# Design review: a minibinder for a DUF4326 domain-containing protein

The target is a DUF4326 domain-containing protein.

Target sequence: MKPVRVQLSRKKGWKLPPNTVSVARPGRWGNPFSVAPDAVPGTPVGTRYTAMPSVAEAVAAYRRWLEASPEGQQLAAQAREALRGKNLSCWCPLDGPCHAEVLLDIANR

Starting binder sequence: SMEELLSRLIRANKREIIDTFEEYKEPKEYLGADSPQMLEITEFVKPDVKKTKAYIKLLKILLEEVRKANQ

All structures and outcomes here are computed predictions, with nothing measured in a lab.

## The target's P26 and D38 loops

The first variant mutates the starting binder, the initial baseline, from Y to I at position 24 and I to L at position 41. Y24 grazes target P26, and I41 rests against it. Predicted binding is about the same. Both replacements keep those contacts, suggesting some freedom in hydrophobic shape here, and neither is carried forward.

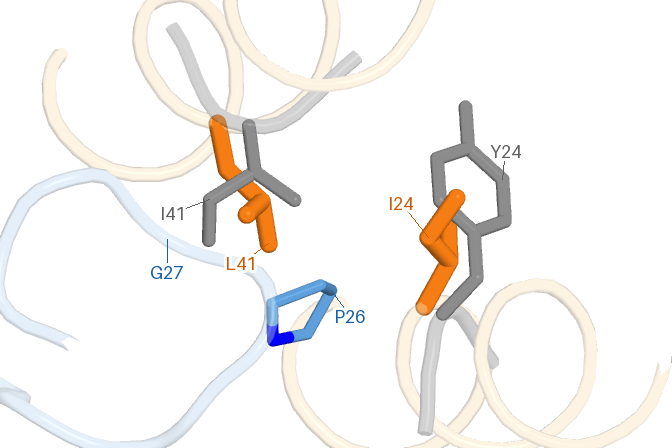
Y to I at position 24 and I to L at position 41, with old side chains gray, new ones orange, and target P26 and G27 blue. In every panel, a dashed line is a polar contact in that particular model; the text goes by what most predictions agree on, which may be fewer bonds.

Next come I to V at position 41 and F to M at position 44. I41 contacts target P26, while F44 covers target P26, G27, R28 and R48. This variant is expected to be a comparable binder, so the baseline stays. V41 still reaches the proline, but M44 retains only target R48; the contacts do not explain why that loss is tolerated.

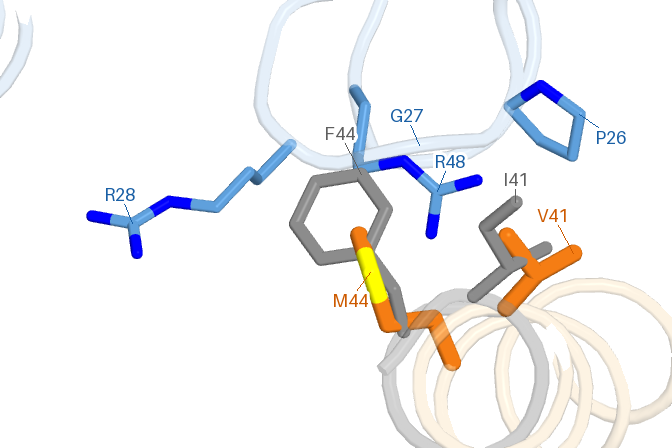
I to V at position 41 and F to M at position 44, beside target P26, G27, R28 and R48.

A to K at position 12 is paired with E to L at position 40. A12 lies against target D38 and A39, and E40 forms a salt bridge with target R28. A weaker binder is expected, and its placement on the target is uncertain. Lysine may crowd the loop, and leucine cannot form the salt bridge, so either could be responsible.

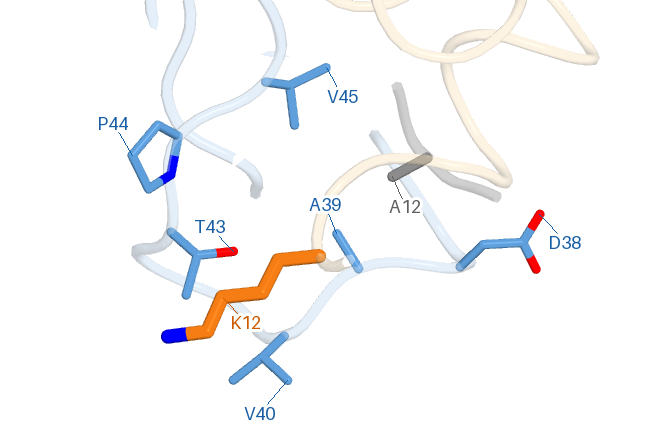
A to K at position 12, overlaid on the baseline pose near target D38, A39 and V45.

Another variant combines R to M at position 8 with K to G at position 51. R8 hydrogen-bonds to the backbone of target D38 and A39 and touches V40; K51 leans on target T47. The result is expected to be a stronger binder and becomes the baseline. M8 only brushes target V40, as G51 does T47, so the contacts do not account for the gain, and neither mutation can be credited alone.

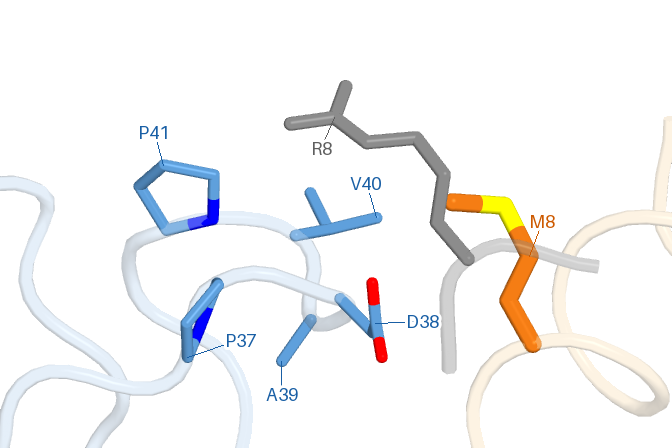
R to M at position 8, beside target D38, A39 and V40.

## The binder's second helix

Q to S at position 37 shortens a side chain that hydrogen-bonds to the backbone of target S22. This mutation alone is expected to make a much weaker binder. No reliable complex emerges, but serine is plausibly too short to reach the strand that glutamine holds.

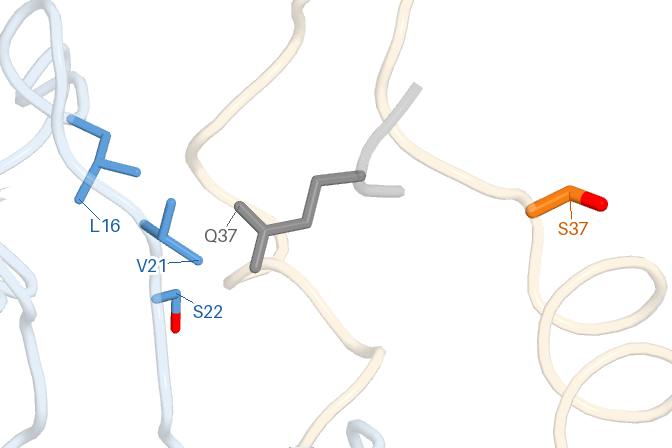
Q to S at position 37, overlaid on the baseline pose near target L16, V21 and S22.

T to Q at position 52 lengthens a residue in light contact with target G46 and T47. The variant is expected to be a far weaker binder, with no dependable binding geometry. Threonine probably sits where the helix passes close to the target backbone, leaving little room for glutamine.

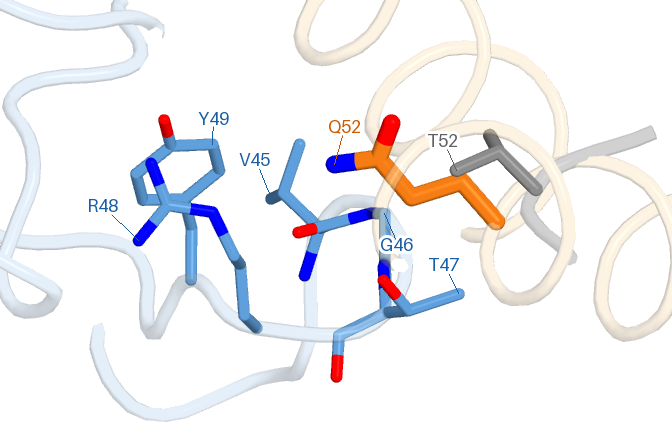
T to Q at position 52, overlaid on the baseline pose near target G46, T47 and R48.

## The first helix, facing target V40, V45 and R25

M to F at position 8 and L to Y at position 9 put aromatic rings where the binder skims target V40 and P44, respectively. The pair is expected to give a weaker binder. Its contacts cannot be assigned with confidence, though one or both rings may be too bulky for this edge.

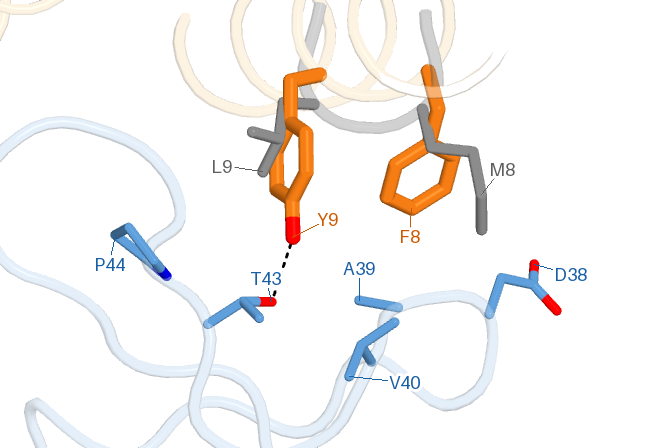
M to F at position 8 and L to Y at position 9, near target V40, T43 and P44.

A to G at position 12 accompanies E to R at position 16. A12 lightly touches target V45, while E16 pairs with target R25 and lies against V45, G46 and Y49. The expectation is a weaker binder, and the pose is unresolved. Arginine could repel target R25, and glycine could destabilize the helix.

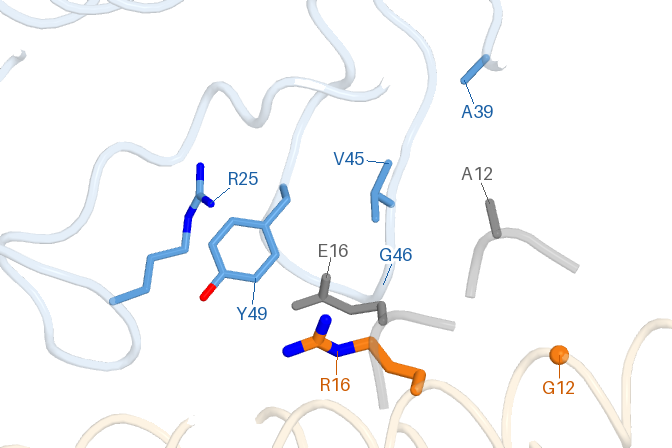
A to G at position 12 and E to R at position 16, near target R25, V45 and Y49.

A to K at position 12 now appears alone, replacing the methyl group that grazes target V45. It is expected to be a weaker binder, again without a trustworthy placement. Lysine is thus unfavorable even with binder E40 intact, perhaps because the space suits only a small side chain.

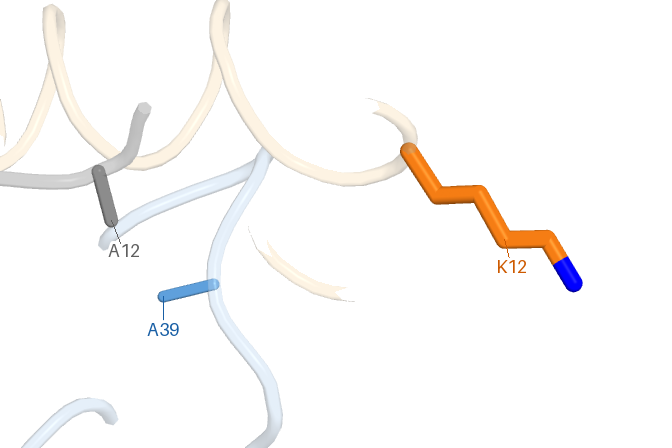
A to K at position 12, overlaid on the baseline pose beside target A39.

The following variant carries T to Q at position 20 and E to D at position 23. T20 just reaches target R25 and P26; E23 sits against both and forms a salt bridge with the arginine. Together the mutations are expected to yield a weaker binder. Neither new residue keeps a consistent target contact. Aspartate may have the charge without the reach, although Q20 could also contribute.

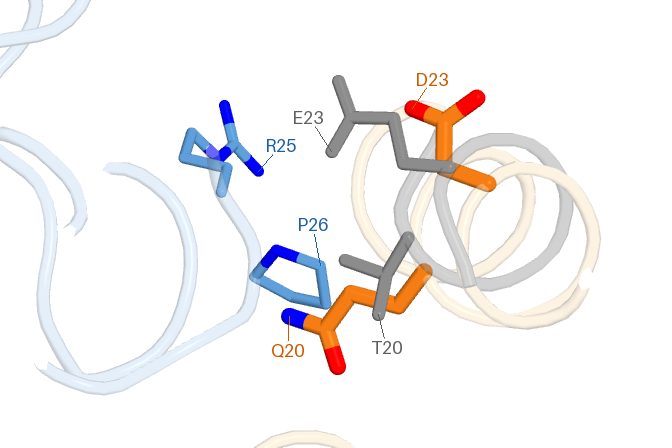
T to Q at position 20 and E to D at position 23, beside target R25 and P26.

## The patch around target W91 and S22

E to D at position 26 shortens an acid that pairs with target R10 and rests on W91. This variant is expected to be a stronger binder and takes over as the baseline. D26 keeps both interactions, while binder L9 gains contact with target T43 and binder D48 loses its packing against target R48. The shorter side chain may hold the same salt bridge with less flexibility to give up.

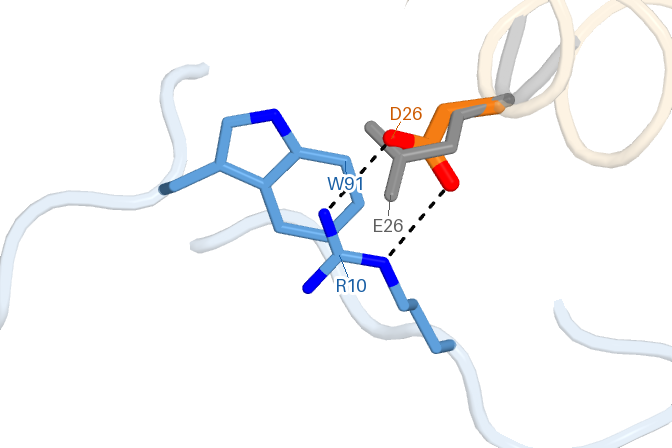
E to D at position 26, beside target R10 and W91.

M to R at position 8 is combined with Y to I at position 30. M8 contacts target V40. Y30 nestles among target L8, W14, L16, S22 and W91, hydrogen-bonding to S22 and, backbone to backbone, to L16. A much weaker binder is expected, and the prediction settles on no clear arrangement. Losing the tyrosine's broad contact is a plausible cause, but it is not isolated.

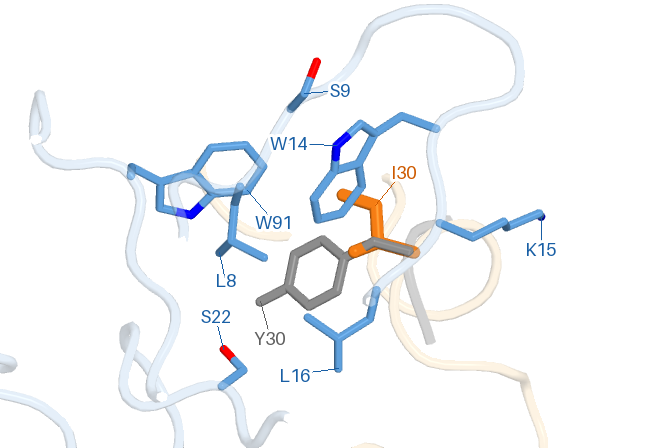
Y to I at position 30, among target L8, W14, L16, S22 and W91.

P to E at position 27 replaces a proline that has no lasting contact with the target. The variant is expected to be a stronger binder and is adopted as the baseline. E27 hydrogen-bonds to target S22, binder T20 gains a hydrogen bond to target R25, and binder Y30 trades its bond to target L16 for one to the S9 backbone. The gain may reflect the new polar contacts, a more regular helix without proline, or both.

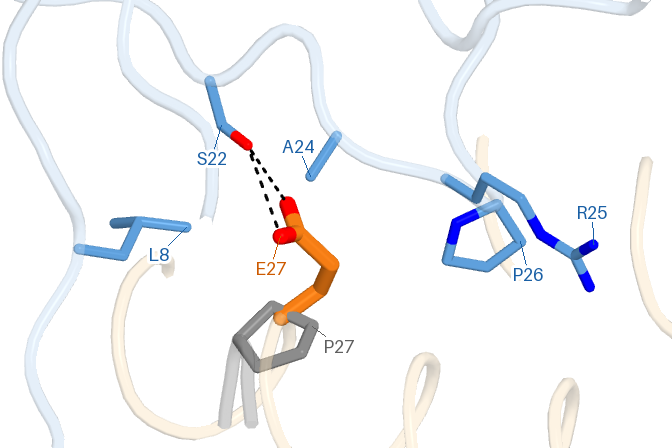
P to E at position 27, near target S22, A24 and R25.

## The center, around target R25 and P26

R to N at position 11 comes with E to K at position 16. R11 touches target D38, and E16 forms a salt bridge with target R25 while contacting V45 and Y49. This combination is expected to be a weaker binder. N11 loses hold of the target, and K16 keeps the packing but brings a positive charge close to target R25. Repulsion would fit the earlier result with arginine at position 16.

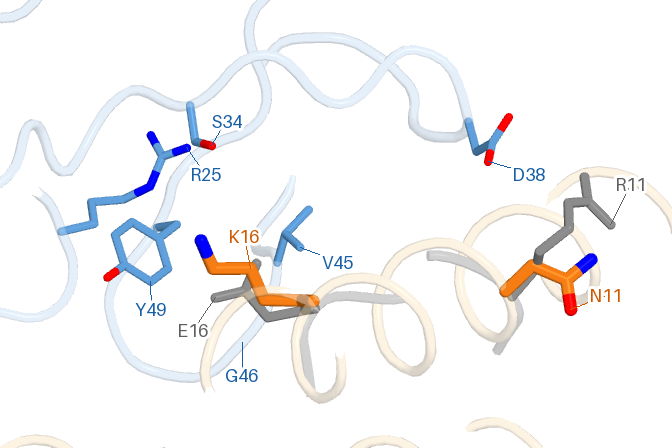
R to N at position 11 and E to K at position 16, near target R25, D38, V45 and Y49.

E to P at position 16 and E to K at position 23 replace both acids that pair with target R25. The outcome is expected to be a far weaker binder, whose position on the target is uncertain. Lost salt bridges, a repelling lysine and a proline within the helix could all play a part.

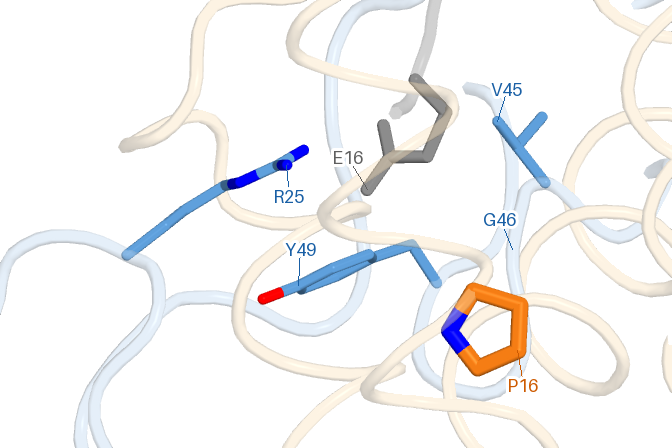
E to P at position 16, overlaid on the baseline pose near target R25, V45 and Y49.

On the second helix, I to Y at position 41 joins F to Q at position 44. In this baseline I41 meets target G27, and F44 lies along target R28 and R48. A much weaker binder is expected. Y41 contacts target P26 and G27, while Q44 only skims P26 and R48. Since the earlier variant with V41 and M44 is tolerated, the likely problem is bulk at 41, polarity at 44, or both.

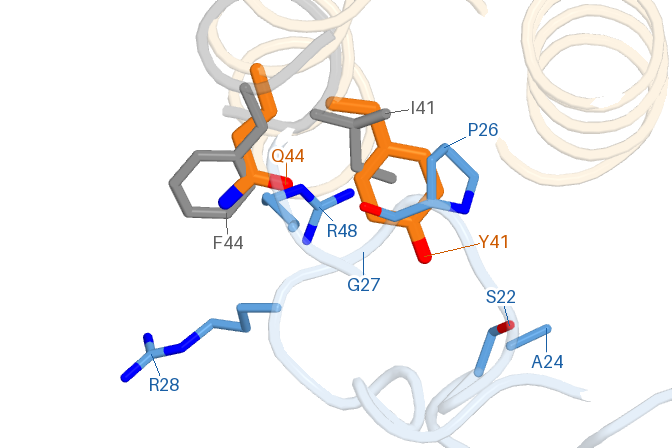
I to Y at position 41 and F to Q at position 44, near target P26, G27, R28 and R48.

## The flanks, at target D38, L8 and R28

M to R at position 8 and Y to I at position 30 return, now alongside binder E27. Here M8 lies against target D38, A39 and V40, while Y30 contacts target L8, W14 and W91 and bonds to the S9 backbone. This time the variant is expected to be a stronger binder, and it becomes the baseline. R8 hydrogen-bonds to the backbone of target D38 and A39, and I30 fits against target L8, L16 and W91. Only position 27 distinguishes this variant from the earlier one with these mutations. By taking over the bond to target S22, E27 may make the tyrosine dispensable.

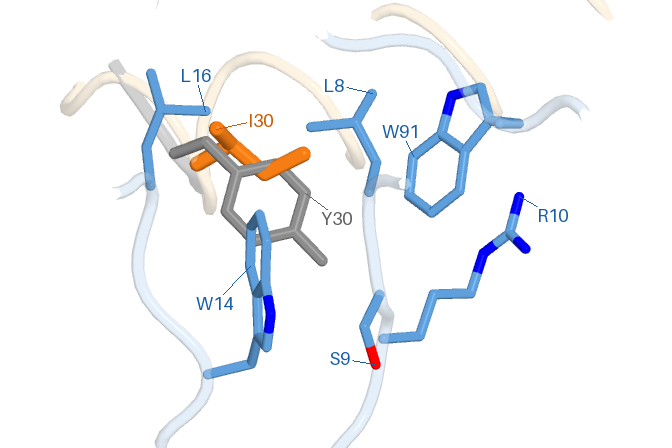
Y to I at position 30, among target L8, W14, L16 and W91.

E to Y at position 40 is tested with Y to F at position 55. E40 makes a salt bridge with target R28, and Y55 grazes target P44. The variant is expected to be a weaker binder. F55 settles against that proline, and Y40 covers target G27 and R28, which binder F44 no longer contacts. The new tyrosine seems to sacrifice a charge pair while competing with its neighbor.

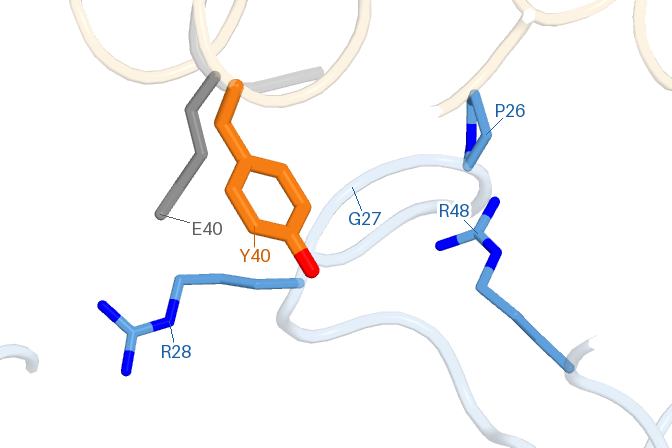
E to Y at position 40, near target G27, R28 and R48.

I to L at position 30 is paired with E to W at position 40. I30 contacts target L8, L16 and W91, and E40 pairs with target R28. These mutations are expected to produce a weaker binder. L30 exchanges target W91 for W14, W40 occupies target G27 and R28, and binder F44 loses both of those along with R48. This again suggests that a ring at 40 displaces F44, though leucine may share the cost.

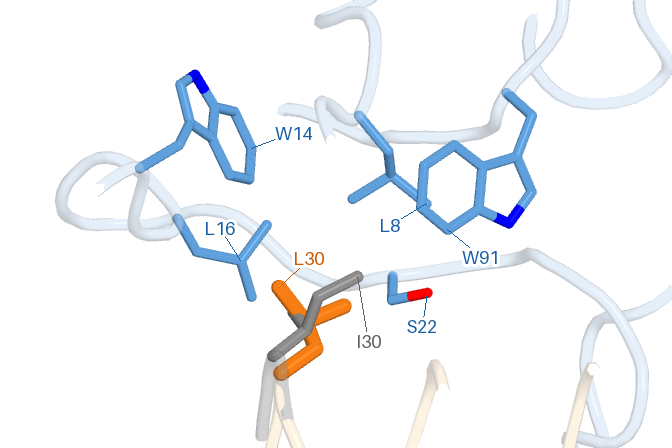
I to L at position 30, among target L8, W14, L16 and W91.

## The whole interface

The best design overall is expected to be a much stronger binder than the start, and its interface is predicted with confidence. It carries E to D at position 26, P to E at position 27, Y to I at position 30 and K to G at position 51, with arginine back at position 8.

Final binder sequence: SMEELLSRLIRANKREIIDTFEEYKDEKEILGADSPQMLEITEFVKPDVKGTKAYIKLLKILLEEVRKANQ

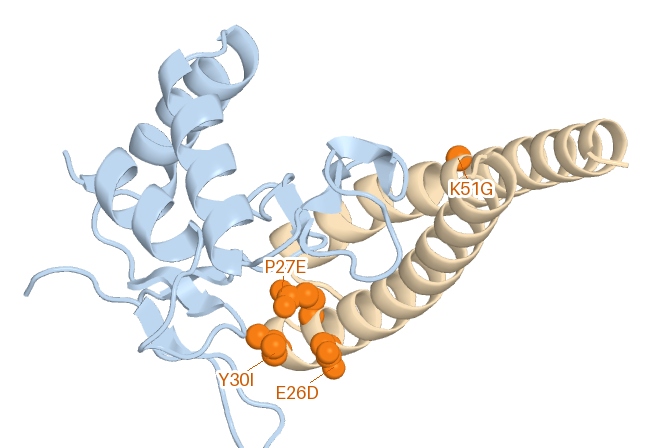
The final complex, with the target pale blue, the binder pale orange and side chains that differ from the start as orange spheres.

The predictions favor a binder that meets this target's arginines with acids: E16 and E23 for target R25, D26 for R10, and E40 for R28. Length appears to matter too, with aspartate preferred at 26 and glutamate probably at 23. They also favor polar side chains long enough to reach target S22, supplied by binder E27 and Q37.

Hydrophobic residues complete the modelled interface. Binder position 41 accepts I, L or V, and position 44 accepts F or M, beside the target's P26 loop and R48. Isoleucine at 30 suits the target's L8, L16 and W91 patch, but is favored only in combination with binder E27 and R8. Small residues suit positions 12 and 52, where the helices approach target loops.

The predictions disfavor lysine at binder position 12, serine at 37 and glutamine at 52, each tested alone. Paired mutations also argue, less directly, against positive charge at 16 or 23, proline at 16, aromatic rings at 8, 9, 40 or 41, and a polar residue at 44.